# Nanobody design against an Activator of Hsp90 ATPase homologue

The target is the Activator of Hsp90 ATPase homologue 1/2-like C-terminal domain-containing protein from Planctobacterium marinum.

Target sequence: MLHFALEGTFNDNVDNLFSAWHEPKKLINWFNLNDLVIGQIMSDFRVGGKFRFHLYDVAGESHILMGEYMDIQPNTRLQFSWQWVGEPHLSEVEVLFDDVDARTTNIQLIHSGFDDEEDKVLHHQAWLGCLDRLVLASR

Starting nanobody, numbered sequentially along the chain: EVQLVESGGGLVQAGESLRLSCAASGSTFNIVFMGWYRQPPGKQREGVAAILANGATVYAESVKGRFAISKANAKNTVYLQMNSLRPEDTAVYYCKVIQDGIDYWGQGTQVTVSS

Structure prediction before any mutation:
């Protein structure tokens, strides 16, 4: 099982950053994957709750990302499953929030459960761009 | 059913600007995607720019920095501001709307950019 980990330092408090990962109004400001832009968000933010994100390319082709919240520890940890509709493979994302001080939060992201190196590399690239946008949105 | 009416096409010189508009009318409800495609002479139709219901925009790499998409929500109208036009931008430009998983297309408007 293949995985990768990313880490970043953000100029915002942990409450704001944690909420950015589950509030639809905040998600639309940063959660894009490569050339796919997030549109509709359906989310039931509780353990066992599910989400569906509709992402669009410039041609209007929609790609639906779905998952289930497996663990929610406010301001500390978020864990959810990750599956593209139409693809059988399911992977898993863990996000750890470290409250450094009132204006600084560290985030560690671990995406695990890949069975294909190319798929892992594509997701790694997508998350790098995605987290760069979160850095800009948190200034 | 949704009807799309494009306007704003024409003949211009390289370096000039045009502004396209596309008005959606009829049974409009929950439009999630409004965008522009173009079909250059002898080539396949390609996506140019789009704006989502939440206001997010997406652009083809070839037009980033030159084209700007915007919308007037109250009128279900999308605009494409095309600046610094080049001869390779010559195409029939089509409006596309996605509503309830259904694609609706306009009839197209010709844009011709001469050198």

All structures and outcomes here come from computation, and none reflects a measured affinity.

Trial 1. The changes are A56S/Y59F/I98F. In the binder's CDR2, Ala56 grazes target Val37 and Ile38, and Tyr59 grazes target Val58; in CDR3, Ile98 rests on target Gly60. The variant scores far below the starting design. It has no reliable placement on the target, so new contacts cannot be read and no single change can be blamed.

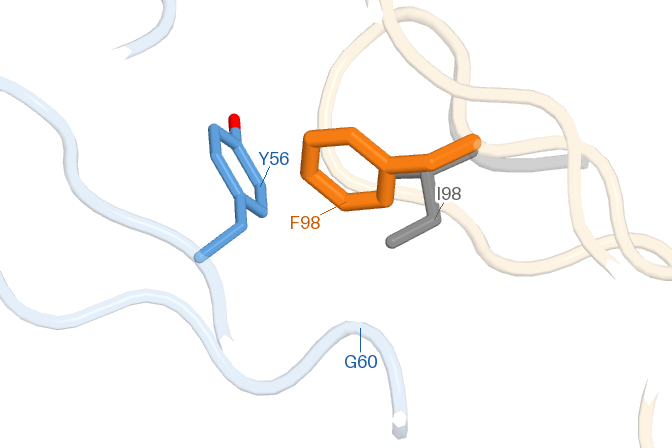
I98F, overlaid on the earlier pose near target Tyr56 and Gly60, with the old side chain gray, the new one orange and target residues blue. In every panel, a dashed line is a polar contact in that particular model; the text follows the consensus of the predictions, so the two can differ.

Trial 2. N54R/A56L/Y59F alters CDR2. Binder Asn54 lies against target Ile28 and hydrogen-bonds to the backbone of target Ile38 and Gly39, while binder Ala56 and Tyr59 make only glancing contacts. Predicted affinity is much lower than for the starting design, and no dependable pose emerges. A long arginine may be unable to reproduce asparagine's short-range backbone bonds, though the other changes could also be responsible.

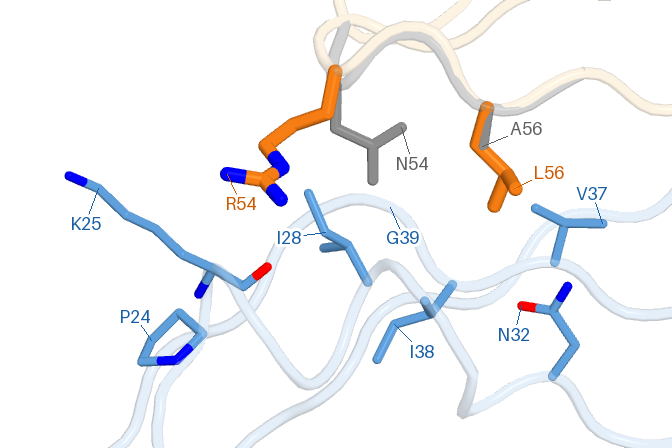
N54R and A56L, overlaid on the earlier pose, with target residues including Ile28, Val37, Ile38 and Gly39.

Trial 3. L52F/V58A/K96T spans CDR2 and CDR3. Binder Leu52 sits against target Val37 and Tyr56, binder Val58 against target Val37, Asp57 and Val58, and binder Lys96 hydrogen-bonds to the backbone of target Ala59. The calculation strongly disfavors this combination relative to the start and leaves its placement uncertain. Altered nonpolar packing and loss of the lysine's reach are both plausible causes.

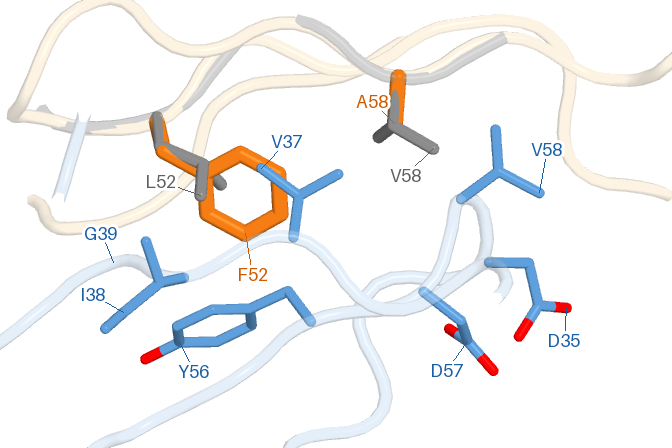
V58A and L52F, overlaid on the earlier pose, with target residues including Val37, Tyr56, Asp57 and Val58.

Trial 4. A56Y/Y59P/K96G replaces the two lightly contacting CDR2 residues and the binder lysine that bonds to target Ala59. The set is predicted to be severely damaging to the starting design, with no convincing bound arrangement. Tyrosine adds bulk, proline restricts the backbone and glycine removes the lysine's amino group; any of these might contribute.

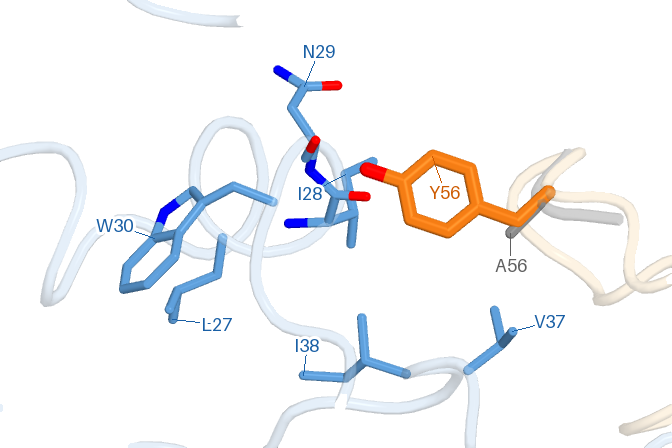
A56Y, overlaid on the earlier pose, with target residues including Ile28, Trp30, Val37 and Ile38.

Trial 5. A56V acts alone on the binder alanine that skims the target strand at Val37 and Ile38. It scores far below the starting design and yields no trustworthy pose. Valine branches close to the backbone and has no polar side-chain group, which may suit this spot poorly. A position with little contact can still be sensitive to substitution.

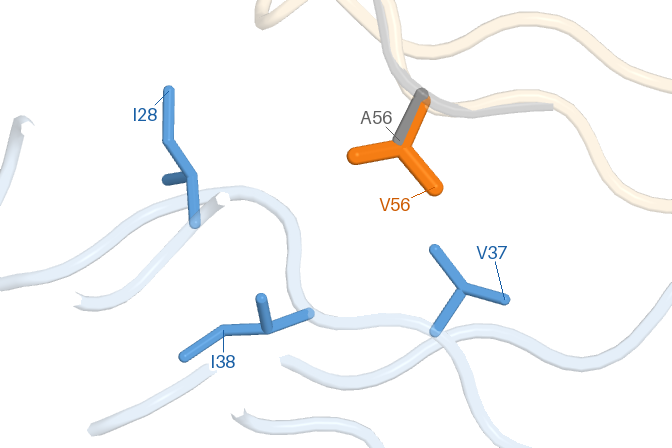
A56V, overlaid on the earlier pose beside target Ile28, Val37 and Ile38.

Trial 6. F33Y/Y59R adds a hydroxyl to CDR1 Phe33, which covers target Ala59 and Gly60, and puts a positive charge where binder Tyr59 brushes target Val58. Predicted affinity falls far below that of the start. The modelled complex is too uncertain to explain the loss or to separate the two changes.

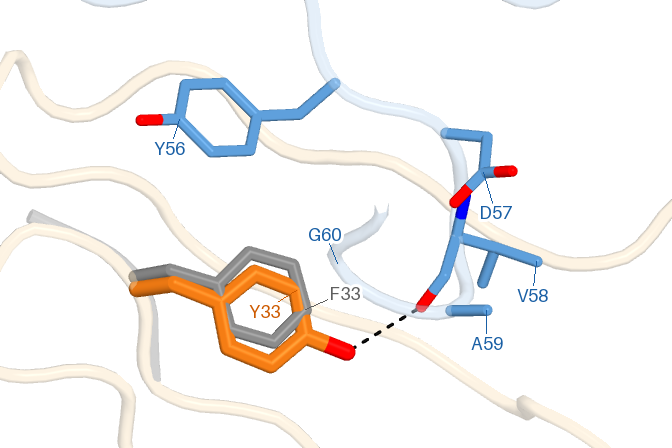
F33Y with target Tyr56, Asp57, Val58, Ala59 and Gly60.

Trial 7. K96R exchanges the CDR3 lysine bonded to the backbone of target Ala59 for another positively charged residue. Compared with the start, it is heavily disfavored by the calculation, and its position on the target is unresolved. Charge alone appears insufficient: lysine's compact amino group probably fits where arginine's broad, flat end does not.

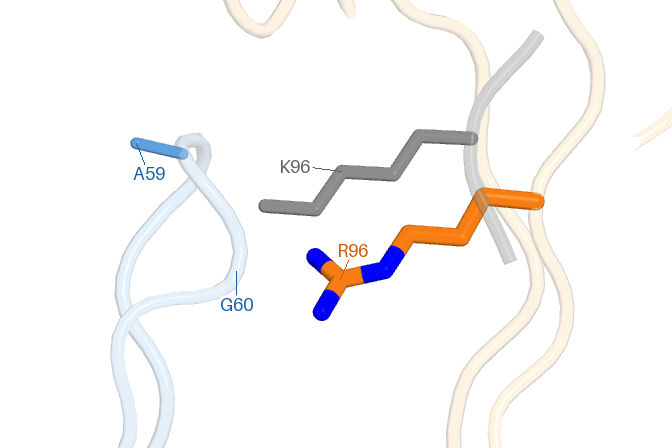
K96R beside target Ala59 and Gly60.

Trial 8. L52A shortens the CDR2 leucine lying against target Val37 and Tyr56. Predicted affinity is lower, so the starting sequence remains the best design so far. There is no reliable pose to inspect, but a methyl group probably cannot cover the nonpolar strand surface that leucine reaches.

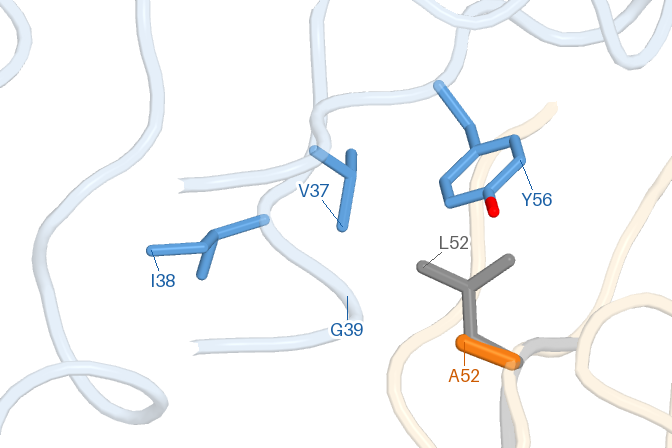
L52A, overlaid on the earlier pose near target Val37, Ile38, Gly39 and Tyr56.

Trial 9. F33W enlarges the CDR1 aromatic residue over target Ala59 and Gly60. The variant scores above the start and becomes the best design so far. Binder Trp33 keeps both contacts, extends to target Tyr56 and hydrogen-bonds to the backbone of target Asp57. The indole likely helps by combining a wider packing face with an NH donor that phenylalanine lacks.

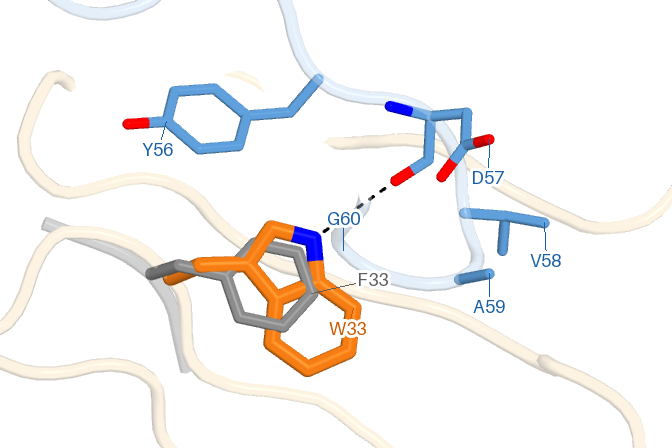
F33W with target Tyr56, Asp57, Val58, Ala59 and Gly60.

Trial 10. F29D/G101D introduces aspartates into CDR1 and CDR3 of the Trp33 design, at positions with no persistent target contact. The pair is predicted to be advantageous, and both changes are carried forward. Neither aspartate engages the target consistently, so the contacts do not explain the gain, and the share of each change is unknown.

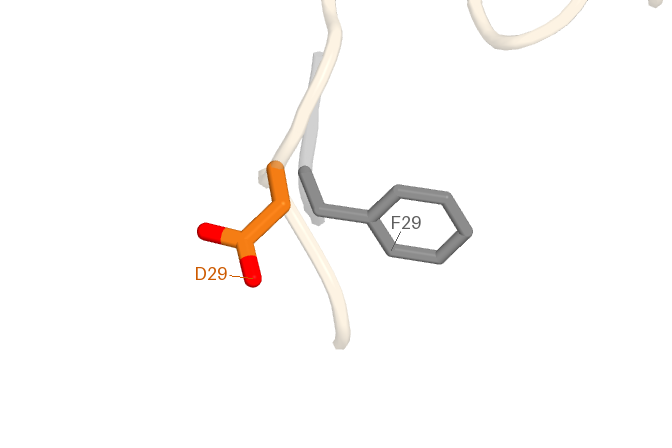
F29D, with no target residue near enough to be drawn.

Trial 11. L52D/K96P replaces the binder leucine on target Val37 and Tyr56 and the binder lysine bonded to target Ala59. The result scores far below the best design so far and cannot be placed with confidence. Aspartate would bring charge to a largely nonpolar patch, while proline cannot supply the lysine's hydrogen bond. Either or both could account for the drop.

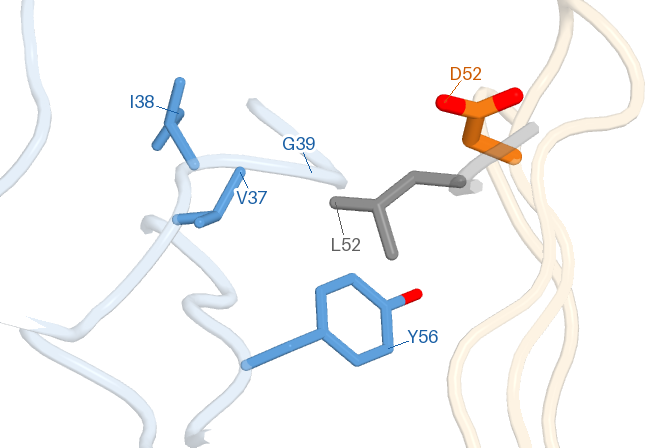
L52D near target Val37, Ile38, Gly39 and Tyr56.

Trial 12. A56N/Q99A/D101G changes the binder alanine at the edge of target Val37 and Ile38, along with two CDR3 residues that lack lasting contacts; position 101 returns to glycine. Predicted affinity is higher, making this the best design so far, with F29D and F33W retained. Binder Asn56 lies against target Val37 and hydrogen-bonds to the backbone of target Ile28 and Ile38, whereas binder Ala99 and Gly101 form no stable contact. An amide linking the target's helix and strand, which valine could not do, is a plausible reason, although no trial tests A56N alone.

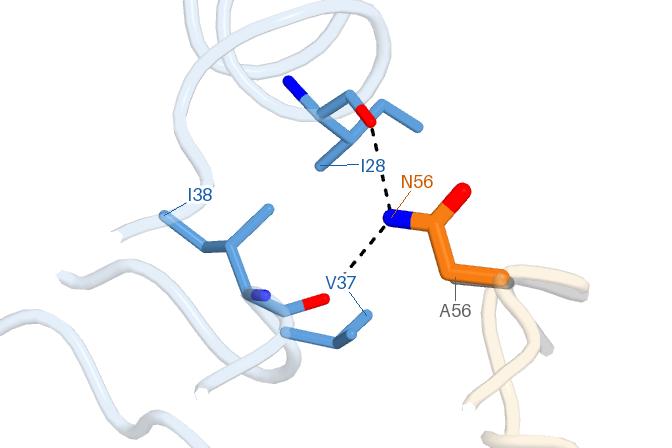
A56N beside target Ile28, Val37 and Ile38.

Trial 13. K96F puts an aromatic ring in place of the binder lysine that bonds to the backbone of target Ala59. It is predicted to be highly damaging to the best design so far and is not kept. Binder Phe96 only brushes that alanine, while binder Trp33 gains a contact with target Val58. The added packing apparently cannot make up for the missing hydrogen bond and charge.

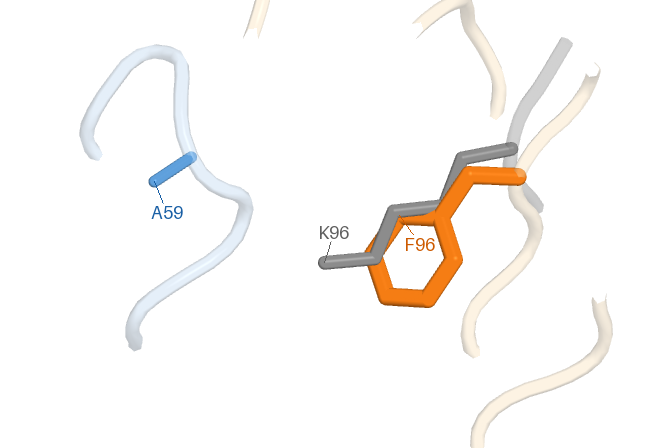
K96F beside target Ala59.

Trial 14. I98S substitutes a small polar residue for the CDR3 isoleucine resting on target Gly60. The calculation disfavors it, leaving the best design so far unchanged. Binder Ser98 has no sustained contact with the target. Since glycine offers no side chain, the binder probably needs a substantial one of its own to reach this part of the loop.

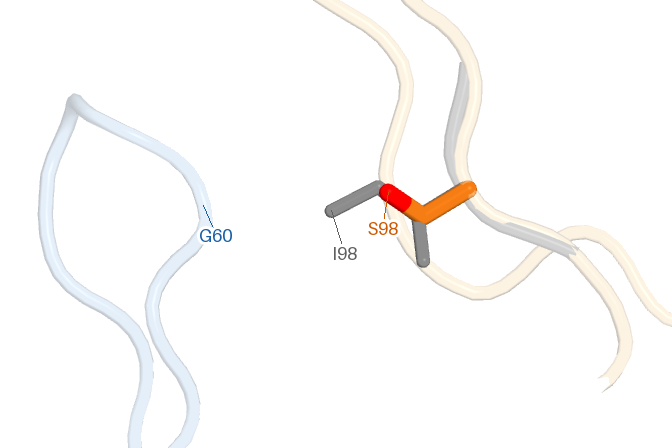
I98S beside target Gly60.

Trial 15. V32E places an acidic residue in CDR1, where binder Val32 now contacts target Gln40 and Tyr56. The change is predicted to be tolerated, scoring about level with the best design so far, and is not carried forward. Binder Glu32 keeps the contact with target Tyr56 and adds a hydrogen bond to it, but loses target Gln40. The gain and loss may roughly cancel.

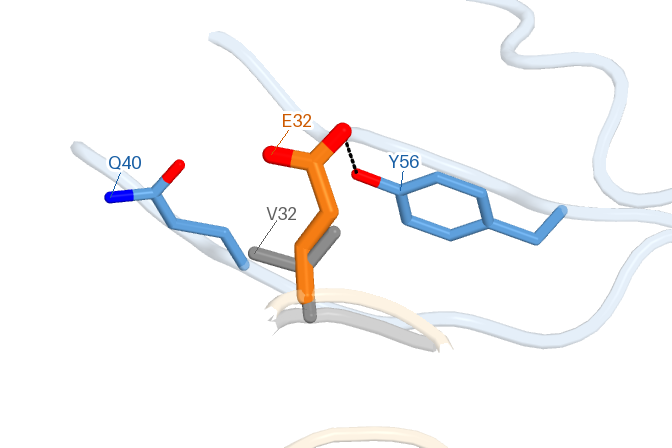
V32E with target Gln40 and Tyr56.

Trial 16. K96Y swaps the binder lysine bonded to target Ala59 for a ring bearing a hydroxyl. Predicted affinity is much lower than for the best design so far. Binder Tyr96 makes only marginal contact with that alanine, and binder Trp33 again picks up target Val58. Tyrosine can donate a hydrogen bond, but its rigid ring likely holds the donor away from the spot lysine reaches.

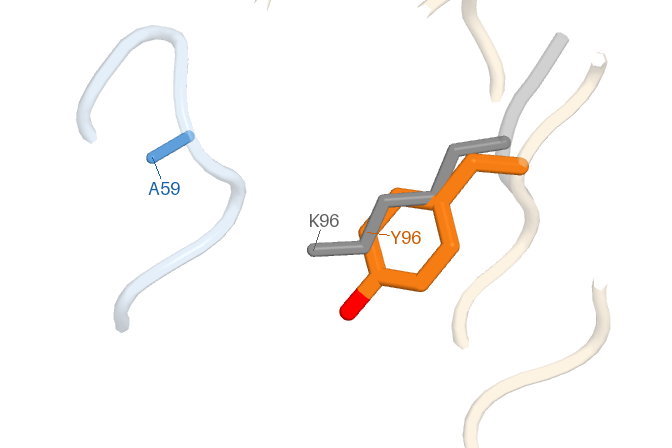
K96Y beside target Ala59.

The best design overall comes from trial 12 and carries F29D/F33W/A56N/Q99A. It scores far above the start, and its interface is predicted with confidence.

Final sequence: EVQLVESGGGLVQAGESLRLSCAASGSTDNIVWMGWYRQPPGKQREGVAAILANGNTVYAESVKGRFAISKANAKNTVYLQMNSLRPEDTAVYYCKVIADGIDYWGQGTQVTVSS

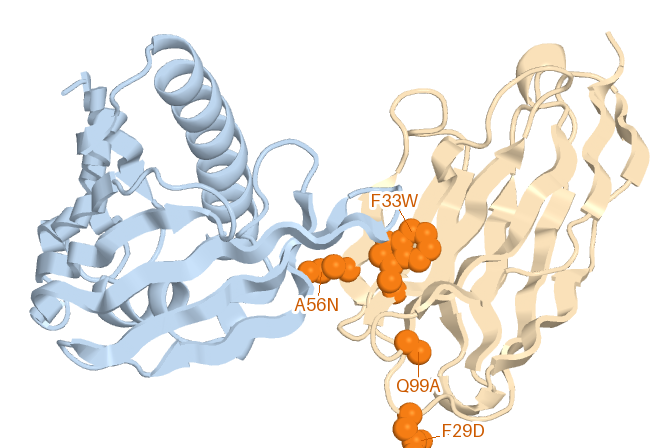
The whole final complex, with the target pale blue, the binder pale orange and side chains that differ from the start as orange spheres.

The predictions favor a binder whose side chains hydrogen-bond to the target's backbone in two areas, with nonpolar packing alongside. At the target loop from Asp57 to Gly60, they favor binder Trp33 for its broad ring and donor, Lys96 for its bond to target Ala59, and a nonpolar residue such as Ile98 over target Gly60. Binder framework Tyr37 also bonds to target Ala59, though no trial varies it. Around target Ile28, Ile38 and Gly39, the best design uses the short amides of binder Asn54 and Asn56. Between these areas, the aliphatic binder residues Leu52 and Val58 cover target Val37 and its neighbors. Binder position 32 accepts valine or glutamate, while the individual value of Asp29 and Ala99 is unresolved.

The calculations argue most strongly against replacing binder Lys96, even with arginine. They also disfavor valine at binder position 56, trimming Leu52 to alanine and reducing Ile98 to serine. Every variant that alters binder Tyr59 scores poorly, but each carries other changes, so keeping that tyrosine is only a precaution.